User: A glutamate sits beside a hydrophobic patch on the strands of my target, an FHA domain-containing protein from Acidobacteriota.

The target sequence is MPVDTTEQSPLPSPRDTGKSEPLKLPVGRRLSLAVLDGPDAGMVYRIEKPRISIGRASADLTLNDTEASRLHAAIEVRDQLIMLNDLGSTNGTLIGGEKILGATEIGDKAEFQVGATTLMLIVTEDG

The starting minibinder is QSEAEYEREMRRREKFAKAFLAMMEEAARSGDADKVKEVLAQSDAFEAFLKNSGLSPEYLDRFRELKKKLQ

Backbone model:
């Protein structure tokens, strides 16, 4: 009989759940996307749920950008961890002019490009 | 960071700041309740953008002046 009584499996540390952390907006912070350049320049979009899509059609942030794919990129938030990922777009999602290759952590004032649109993440502290 | 990339980043930031301030000026001028509501809803994000943006401090000063007019 395998006996689990000799094993006290430690509970997962908070680090062990990094990839599997639940989608959750950060406590004490607000997240927004500013459109710095492109057809929608001047727009500010508040991120009000922990996963949002960005694209030309049927996205949470819908762009008037014909060079963007319909569902182009997504932002996923796991408390203080903010990840940008490309959703198989035609033109890619760029940081610093280079296509991201997988889920990429971004922070306050990070800029990224979707189609002809340049966006910036803005983190606002509650306080 | 190359100087050219930094200059492009700063130009984009300045362009956005000017565009948002222009929307605030229009809201103040027109008194249009929907325009006022829209710009005020985003004003905390815009202030956070301006802080540590590398832009002239006059942008933050102008923002604060306009926000007082709209409140």
């Amino acid at each position: 009989m395998p006996v689990d009584t000799t094993e006290q499996s430690p509970l997962p540390s908070p680090r062990d759940t990094g990839k599997s952390e639940p989608l959750k907006l950060p406590v004490g912070r607000r997240l927004s996307l500013a459109v710095l350049d492109g057809p929608d320049a001047g727009m500010v979009y508040r991120i009000e749920k922990p996963r949002i899509s960005i694209g030309r059609a049927s996205a949470d942030l819908t762009l008037n950008d014909t060079e963007a794919s319909r569902l182009h990129a997504a932002i996923e938030v796991r408390d203080q961890l903010i990840m940008l990922n490309d959703l198989g777009s035609t033109n890619g999602t760029l940081i610093g002019g280079e296509k991201i290759l997988g889920a990429t952590e971004i922070g306050d004032k990070a800029e990224f490009q979707v189609g002809a649109t340049t966006l910036m993440l803005i983190v606002t502290e509650d306080g | 960071q190359s100087e050219a990339e930094y200059e492009r980043e700063m130009r984009r930031r300045e362009k956005f700041a000017k565009a948002f301030l222009a929307m605030m000026e229009e809201a103040a001028r027109s008194g249009d309740a929907d325009k006022v509501k829209e710009v005020l809803a985003q004003s905390d994000a815009f202030e956070a953008f301006l802080k540590n943006s590398g832009l002239s401090p006059e942008y933050l000063d102008r923002f604060r002046e306009l926000k007082k007019k709209l409140q």

Expert: The binder lays two helices across that patch, with the glutamate, E111, near the first. Every structure and binding effect here is computed, not measured. Each step modifies the running best.

User: Binder F16, on the first helix, rests against target A34, L36, G42 and V44. What does F16V do?

Expert: Predicted binding is far weaker, and no reliable pose emerges. Valine is probably too short to cover this patch.

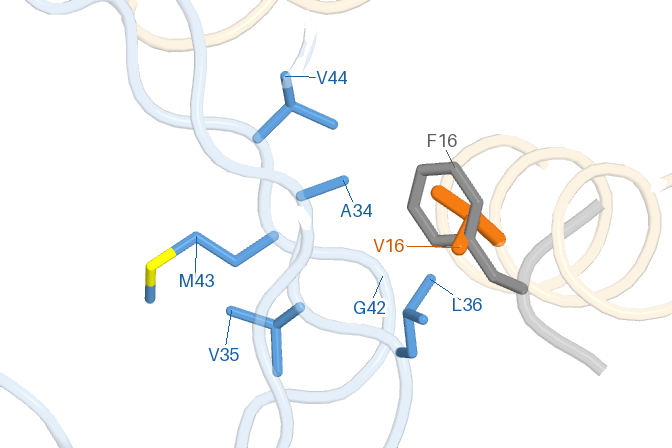
F16V near target A34, L36, G42 and V44, with the old side chain gray, the new one orange and target residues blue. These views use one predicted model apiece and draw its polar contacts as dashes; a bond that most other predictions lack is treated as absent in the text.

User: What about F16Y with F49I? Binder F49, on the second helix, touches target M120 and I122.

Expert: The pair ranks far worse, without a dependable pose. Burying a hydroxyl or losing the second helix's ring could each be costly.

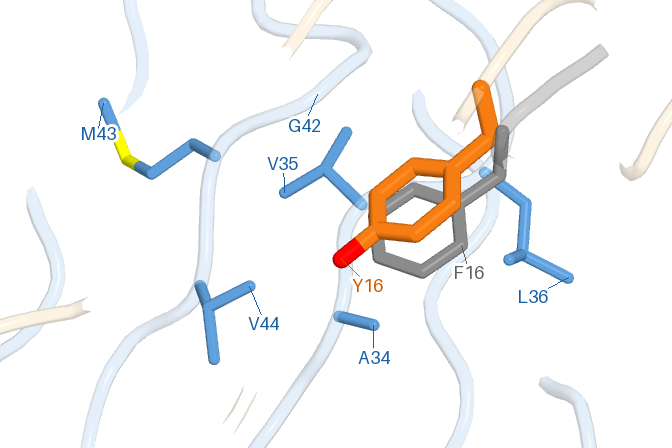
F16Y near target A34, L36, G42 and V44.

User: Binder Q42, also on the second helix, touches target V44. And Q42D?

Expert: It comes out ahead in the prediction and becomes the running best. Aspartate keeps that contact and adds a salt bridge to target R46, which likely outweighs binder A48 losing touch with target T124.

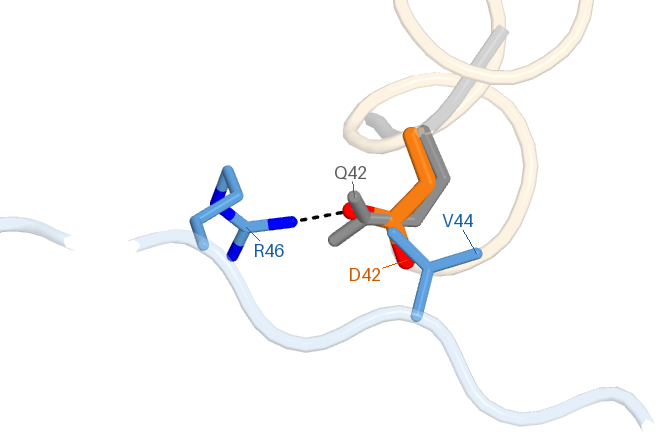
Q42D with target V44 and R46.

User: Binder R13 forms a salt bridge with target E111. How does R13V with F16L fare?

Expert: It is predicted to weaken binding greatly, leaving the pose uncertain. A charge pair and an aromatic ring disappear together, so either could be responsible.

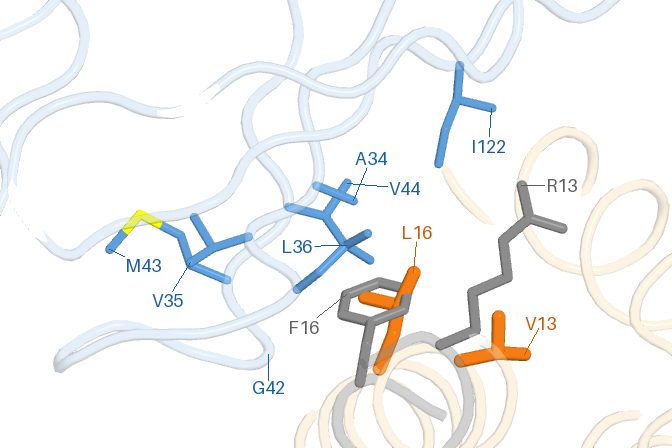
F16L and R13V near target A34, L36, V44 and I122.

User: Binder V36 has no lasting target contact. Does V36I matter?

Expert: The ranking is about level, so valine stays. Isoleucine makes no consistent contact either.

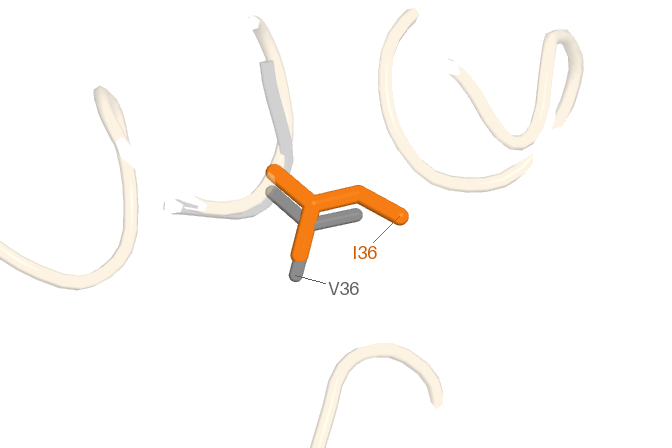
V36I, with no target residue close enough to draw.

User: Suppose R13H and F16R replace the binder's E111 partner and its ring on the patch?

Expert: That ranks far worse. The binder adopts a different pose, with both new residues touching target A41, and R16 also meeting target G42 and hydrogen bonding to the A41 backbone. A charged side chain plausibly suits the hydrophobic patch poorly, though histidine may contribute.

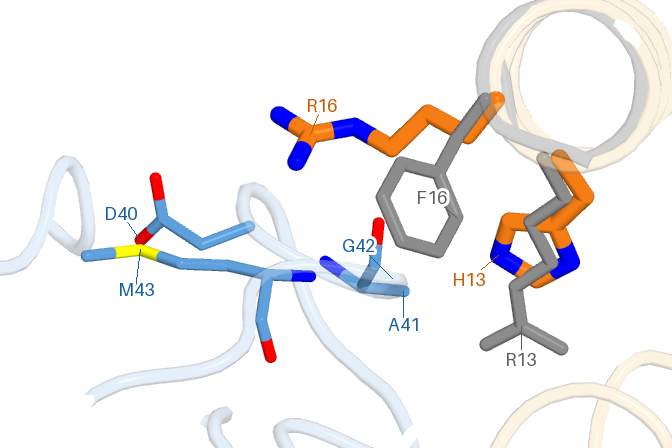
F16R and R13H near target A41 and G42, with the old binder laid onto the new pose.

User: On the first helix, E9 lies near the like-charged target E111, and M23 touches target G42. What do E9Q and M23R do together?

Expert: They are predicted to strengthen binding, and both join the running best. Q9 only grazes E111, while R23 hydrogen bonds to the G42 backbone. Relieved repulsion, the new bond or both could explain it.

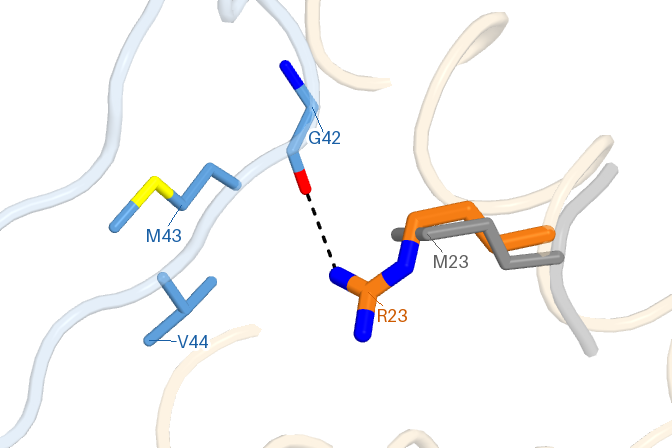
M23R with target G42, M43 and V44.

User: Next is Q9R with V39I. Binder Q9 grazes target E111, and binder V39 has no regular contact.

Expert: Predicted binding is essentially unchanged, and neither is kept. Arginine merely brushes E111, forming no salt bridge, and isoleucine finds no steady partner.

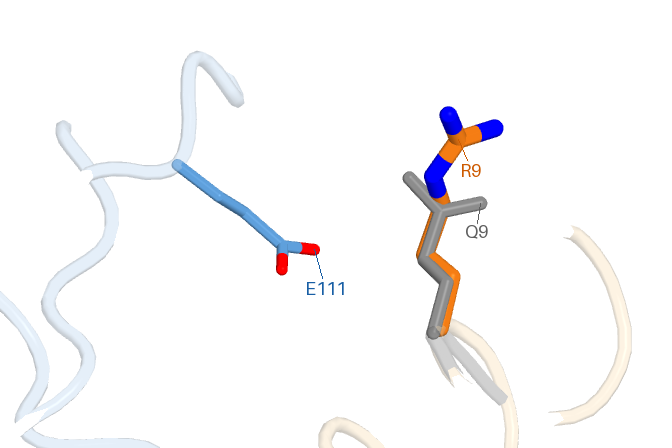
Q9R with target E111.

User: Binder A41 lightly touches target R46. What about A41G?

Expert: It ranks about the same, so alanine remains. The glycine backbone hydrogen bonds to R46, but binder D42 loses its salt bridge there. The two effects may cancel.

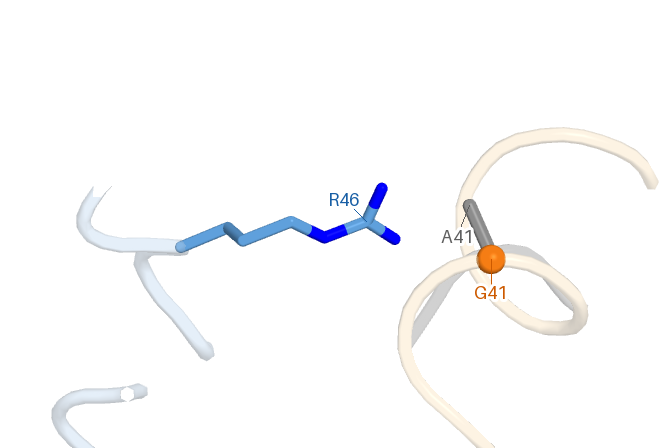
A41G with target R46.

User: Binder R23 bonds to the backbone of target G42. How does R23E compare?

Expert: It comes out behind in the prediction. Glutamate holds no steady contact, although binder A48 and F49 pick up target T124 and I122. Unlike arginine, it cannot donate a hydrogen bond to a backbone carbonyl, which may explain the drop.

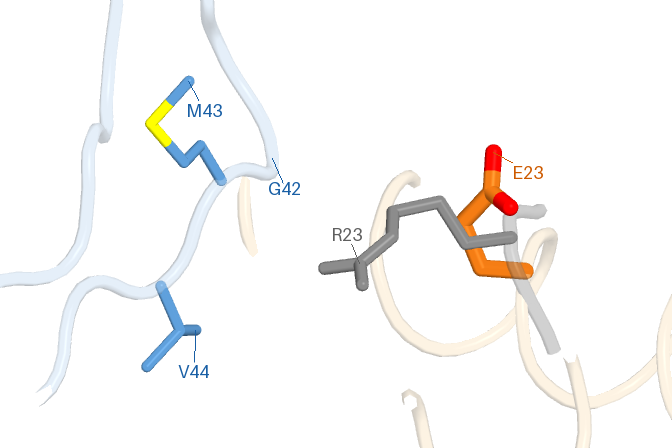
R23E with target G42, M43 and V44.

User: Binder R12 lies against target L36, D37 and T118 and pairs with E111. And R12M?

Expert: Predicted binding is weaker. Methionine keeps the three packing contacts but loses the salt bridge, suggesting that this spot between two acids wants a charged or polar tip.

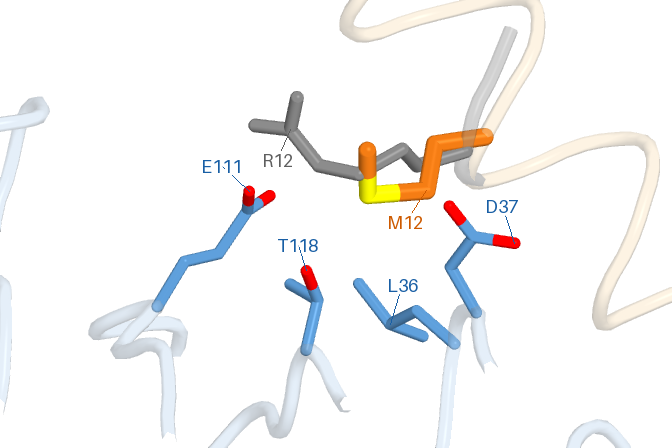
R12M with target L36, D37, E111 and T118.

User: Binder F16 still covers target A34, L36, G42 and V44. What happens with F16W?

Expert: It ranks worse. Tryptophan keeps A34 and L36 but trades G42 and V44 for M120 and I122. Despite some gains elsewhere, binder R12, F20 and R23 lose their contacts with target D37, V44 and G42, respectively. The larger ring seems to shift the first helix.

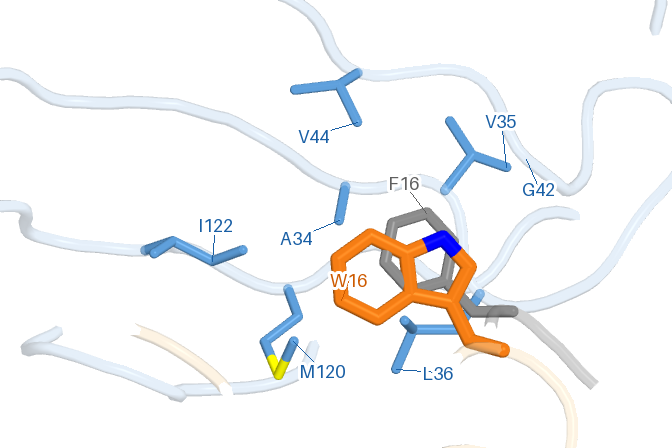
F16W with target A34, L36, G42, V44, M120 and I122.

User: Binder K15 forms a salt bridge with target D37, and the backbone of binder A48 bonds to target K109. What about K15L with A48L?

Expert: Together they fall far behind in the prediction. L15 just skims target L36, L48 touches target T124 instead of K109, and binder R12 leaves D37. Losing these polar links probably hurts, but the substitutions cannot be judged separately.

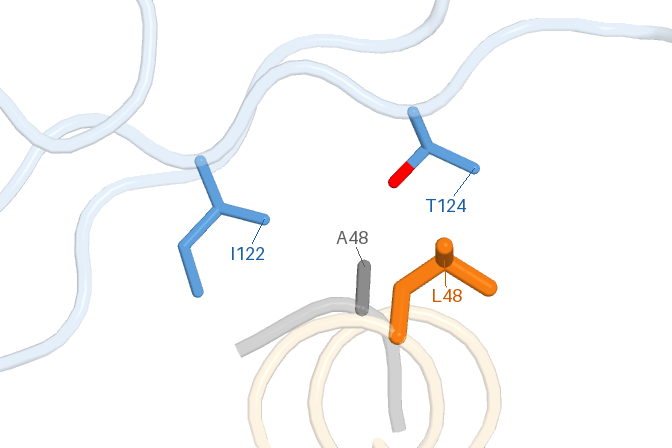
A48L with target I122 and T124.

User: Binder R13 pairs with target E111 and touches M120, beside F16 on the patch. How about R13T with F16H?

Expert: Predicted binding is much weaker, with no trustworthy pose. Threonine may not reach E111, and histidine is more polar than phenylalanine. Either might be the cause.

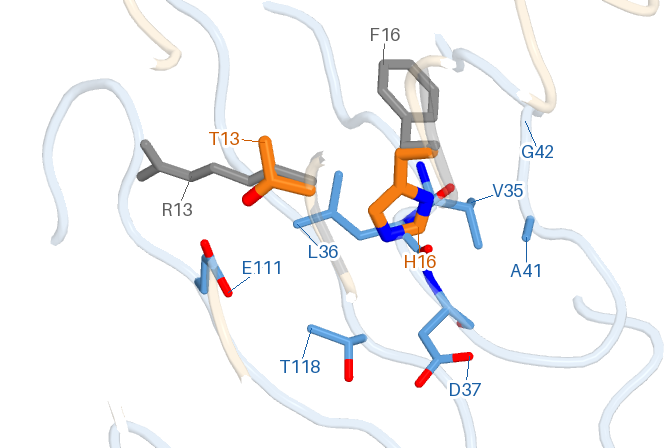
F16H and R13T near target L36, D37, G42 and E111, with the variant laid onto the earlier design's pose.

User: Now take K15F with A45R. Binder K15 pairs with target D37, while binder A45 brushes target S32, V44, I122 and T124.

Expert: This ranks far worse. F15 touches target D37 and A41 without a salt bridge, and binder R12 loses D37. R45 hydrogen bonds to target S32 but presses against the positive target R30 and R46. Repulsion and the missing charge pair are both plausible causes.

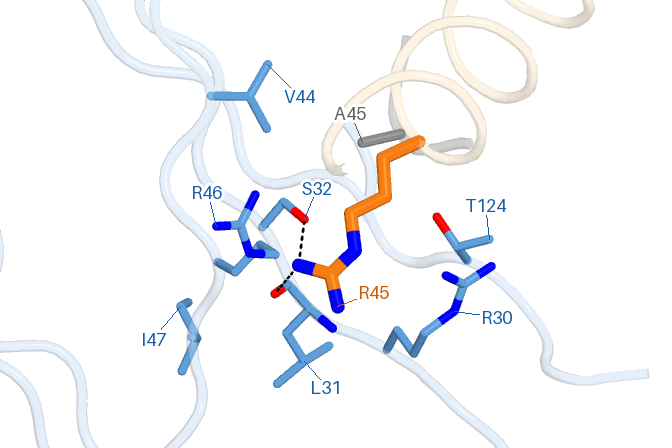
A45R with target R30, S32 and R46.

User: Binder R12 still meets target L36, D37, T118 and E111. What does R12K do?

Expert: The prediction hardly moves, and arginine stays. Lysine gives up L36 and the E111 salt bridge, but keeps D37 and hydrogen bonds to T118. Since methionine ranks worse, a positive, hydrogen-bonding tip may matter more than that particular bridge.

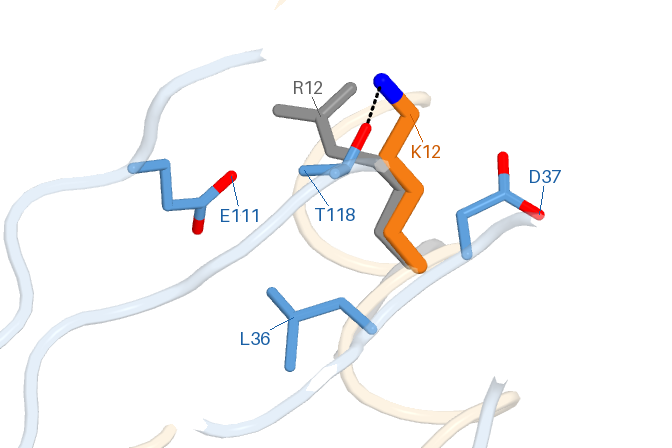
R12K with target L36, D37, E111 and T118.

User: Binder D42 touches target V44 and pairs with R46. And D42S?

Expert: It is predicted to weaken binding. Serine retains V44 but loses the salt bridge. With glutamine also ranking below aspartate, negative charge looks like the useful feature.

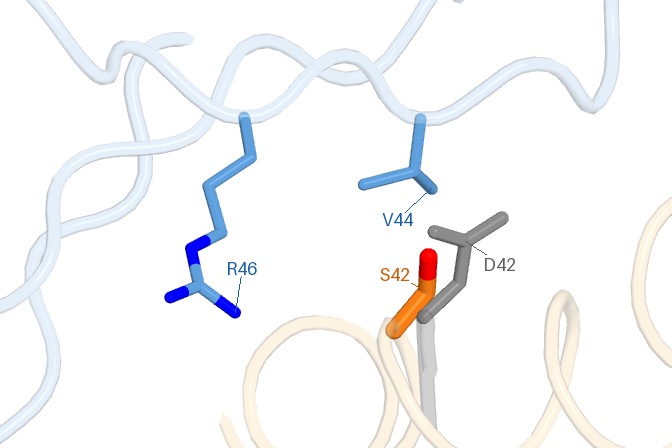
D42S with target V44 and R46.

User: What does R13Y do to the binder's contacts with target E111 and M120?

Expert: It ranks better and is carried forward. Tyrosine hydrogen bonds to E111, keeps M120 and adds target L36. Binder K15, F16 and A45 also gain target A41, V35 and I122, respectively. The ring likely suits the hydrophobic surface while its hydroxyl satisfies the glutamate.

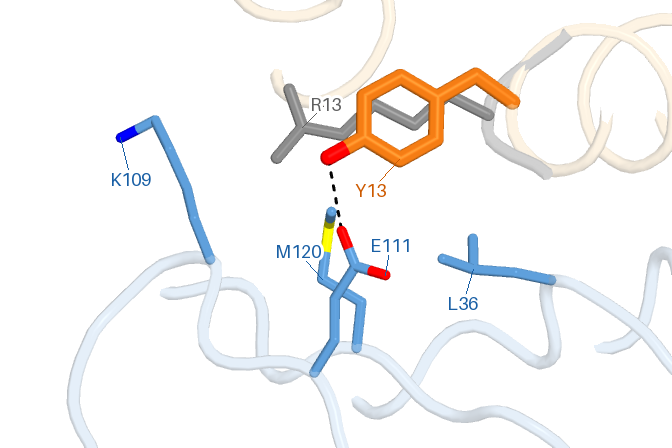
R13Y with target L36, K109, E111 and M120.

User: Which design is best overall, and what does this target want?

Expert: The best carries E9Q, R13Y, M23R and Q42D. It ranks far better than the start, with a confidently predicted interface.

Its sequence is QSEAEYERQMRRYEKFAKAFLARMEEAARSGDADKVKEVLADSDAFEAFLKNSGLSPEYLDRFRELKKKLQ

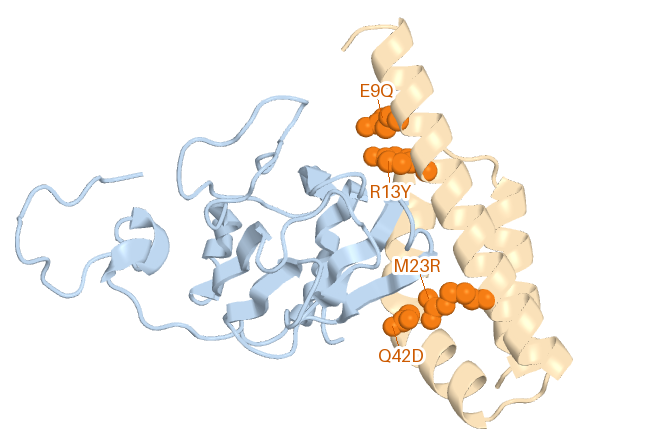
The final complex, with the target pale blue, the binder pale orange and side chains that differ from the start as orange spheres.

The predictions favor an aromatic center: phenylalanine at binder position 16 over target A34, V35, L36, G42 and V44, with tyrosine at 13 reaching from L36 and M120 to E111. Binder F20 and F49 flank it on target V44 and M120, though neither is tested alone.

Around that center, they favor complementary polar groups: arginine or lysine at binder 12 near target D37 and E111, arginine at 23 for the target's G42 backbone, and aspartate at 42 for target R46. Paired substitutions more tentatively support lysine at 15, a small residue at 45 and no acid at 9.

They argue against shrinking or enlarging the ring at binder 16, removing the charge at 12 or 42, placing an acid at 23 and, less certainly, bringing positive charge close to target R30 and R46.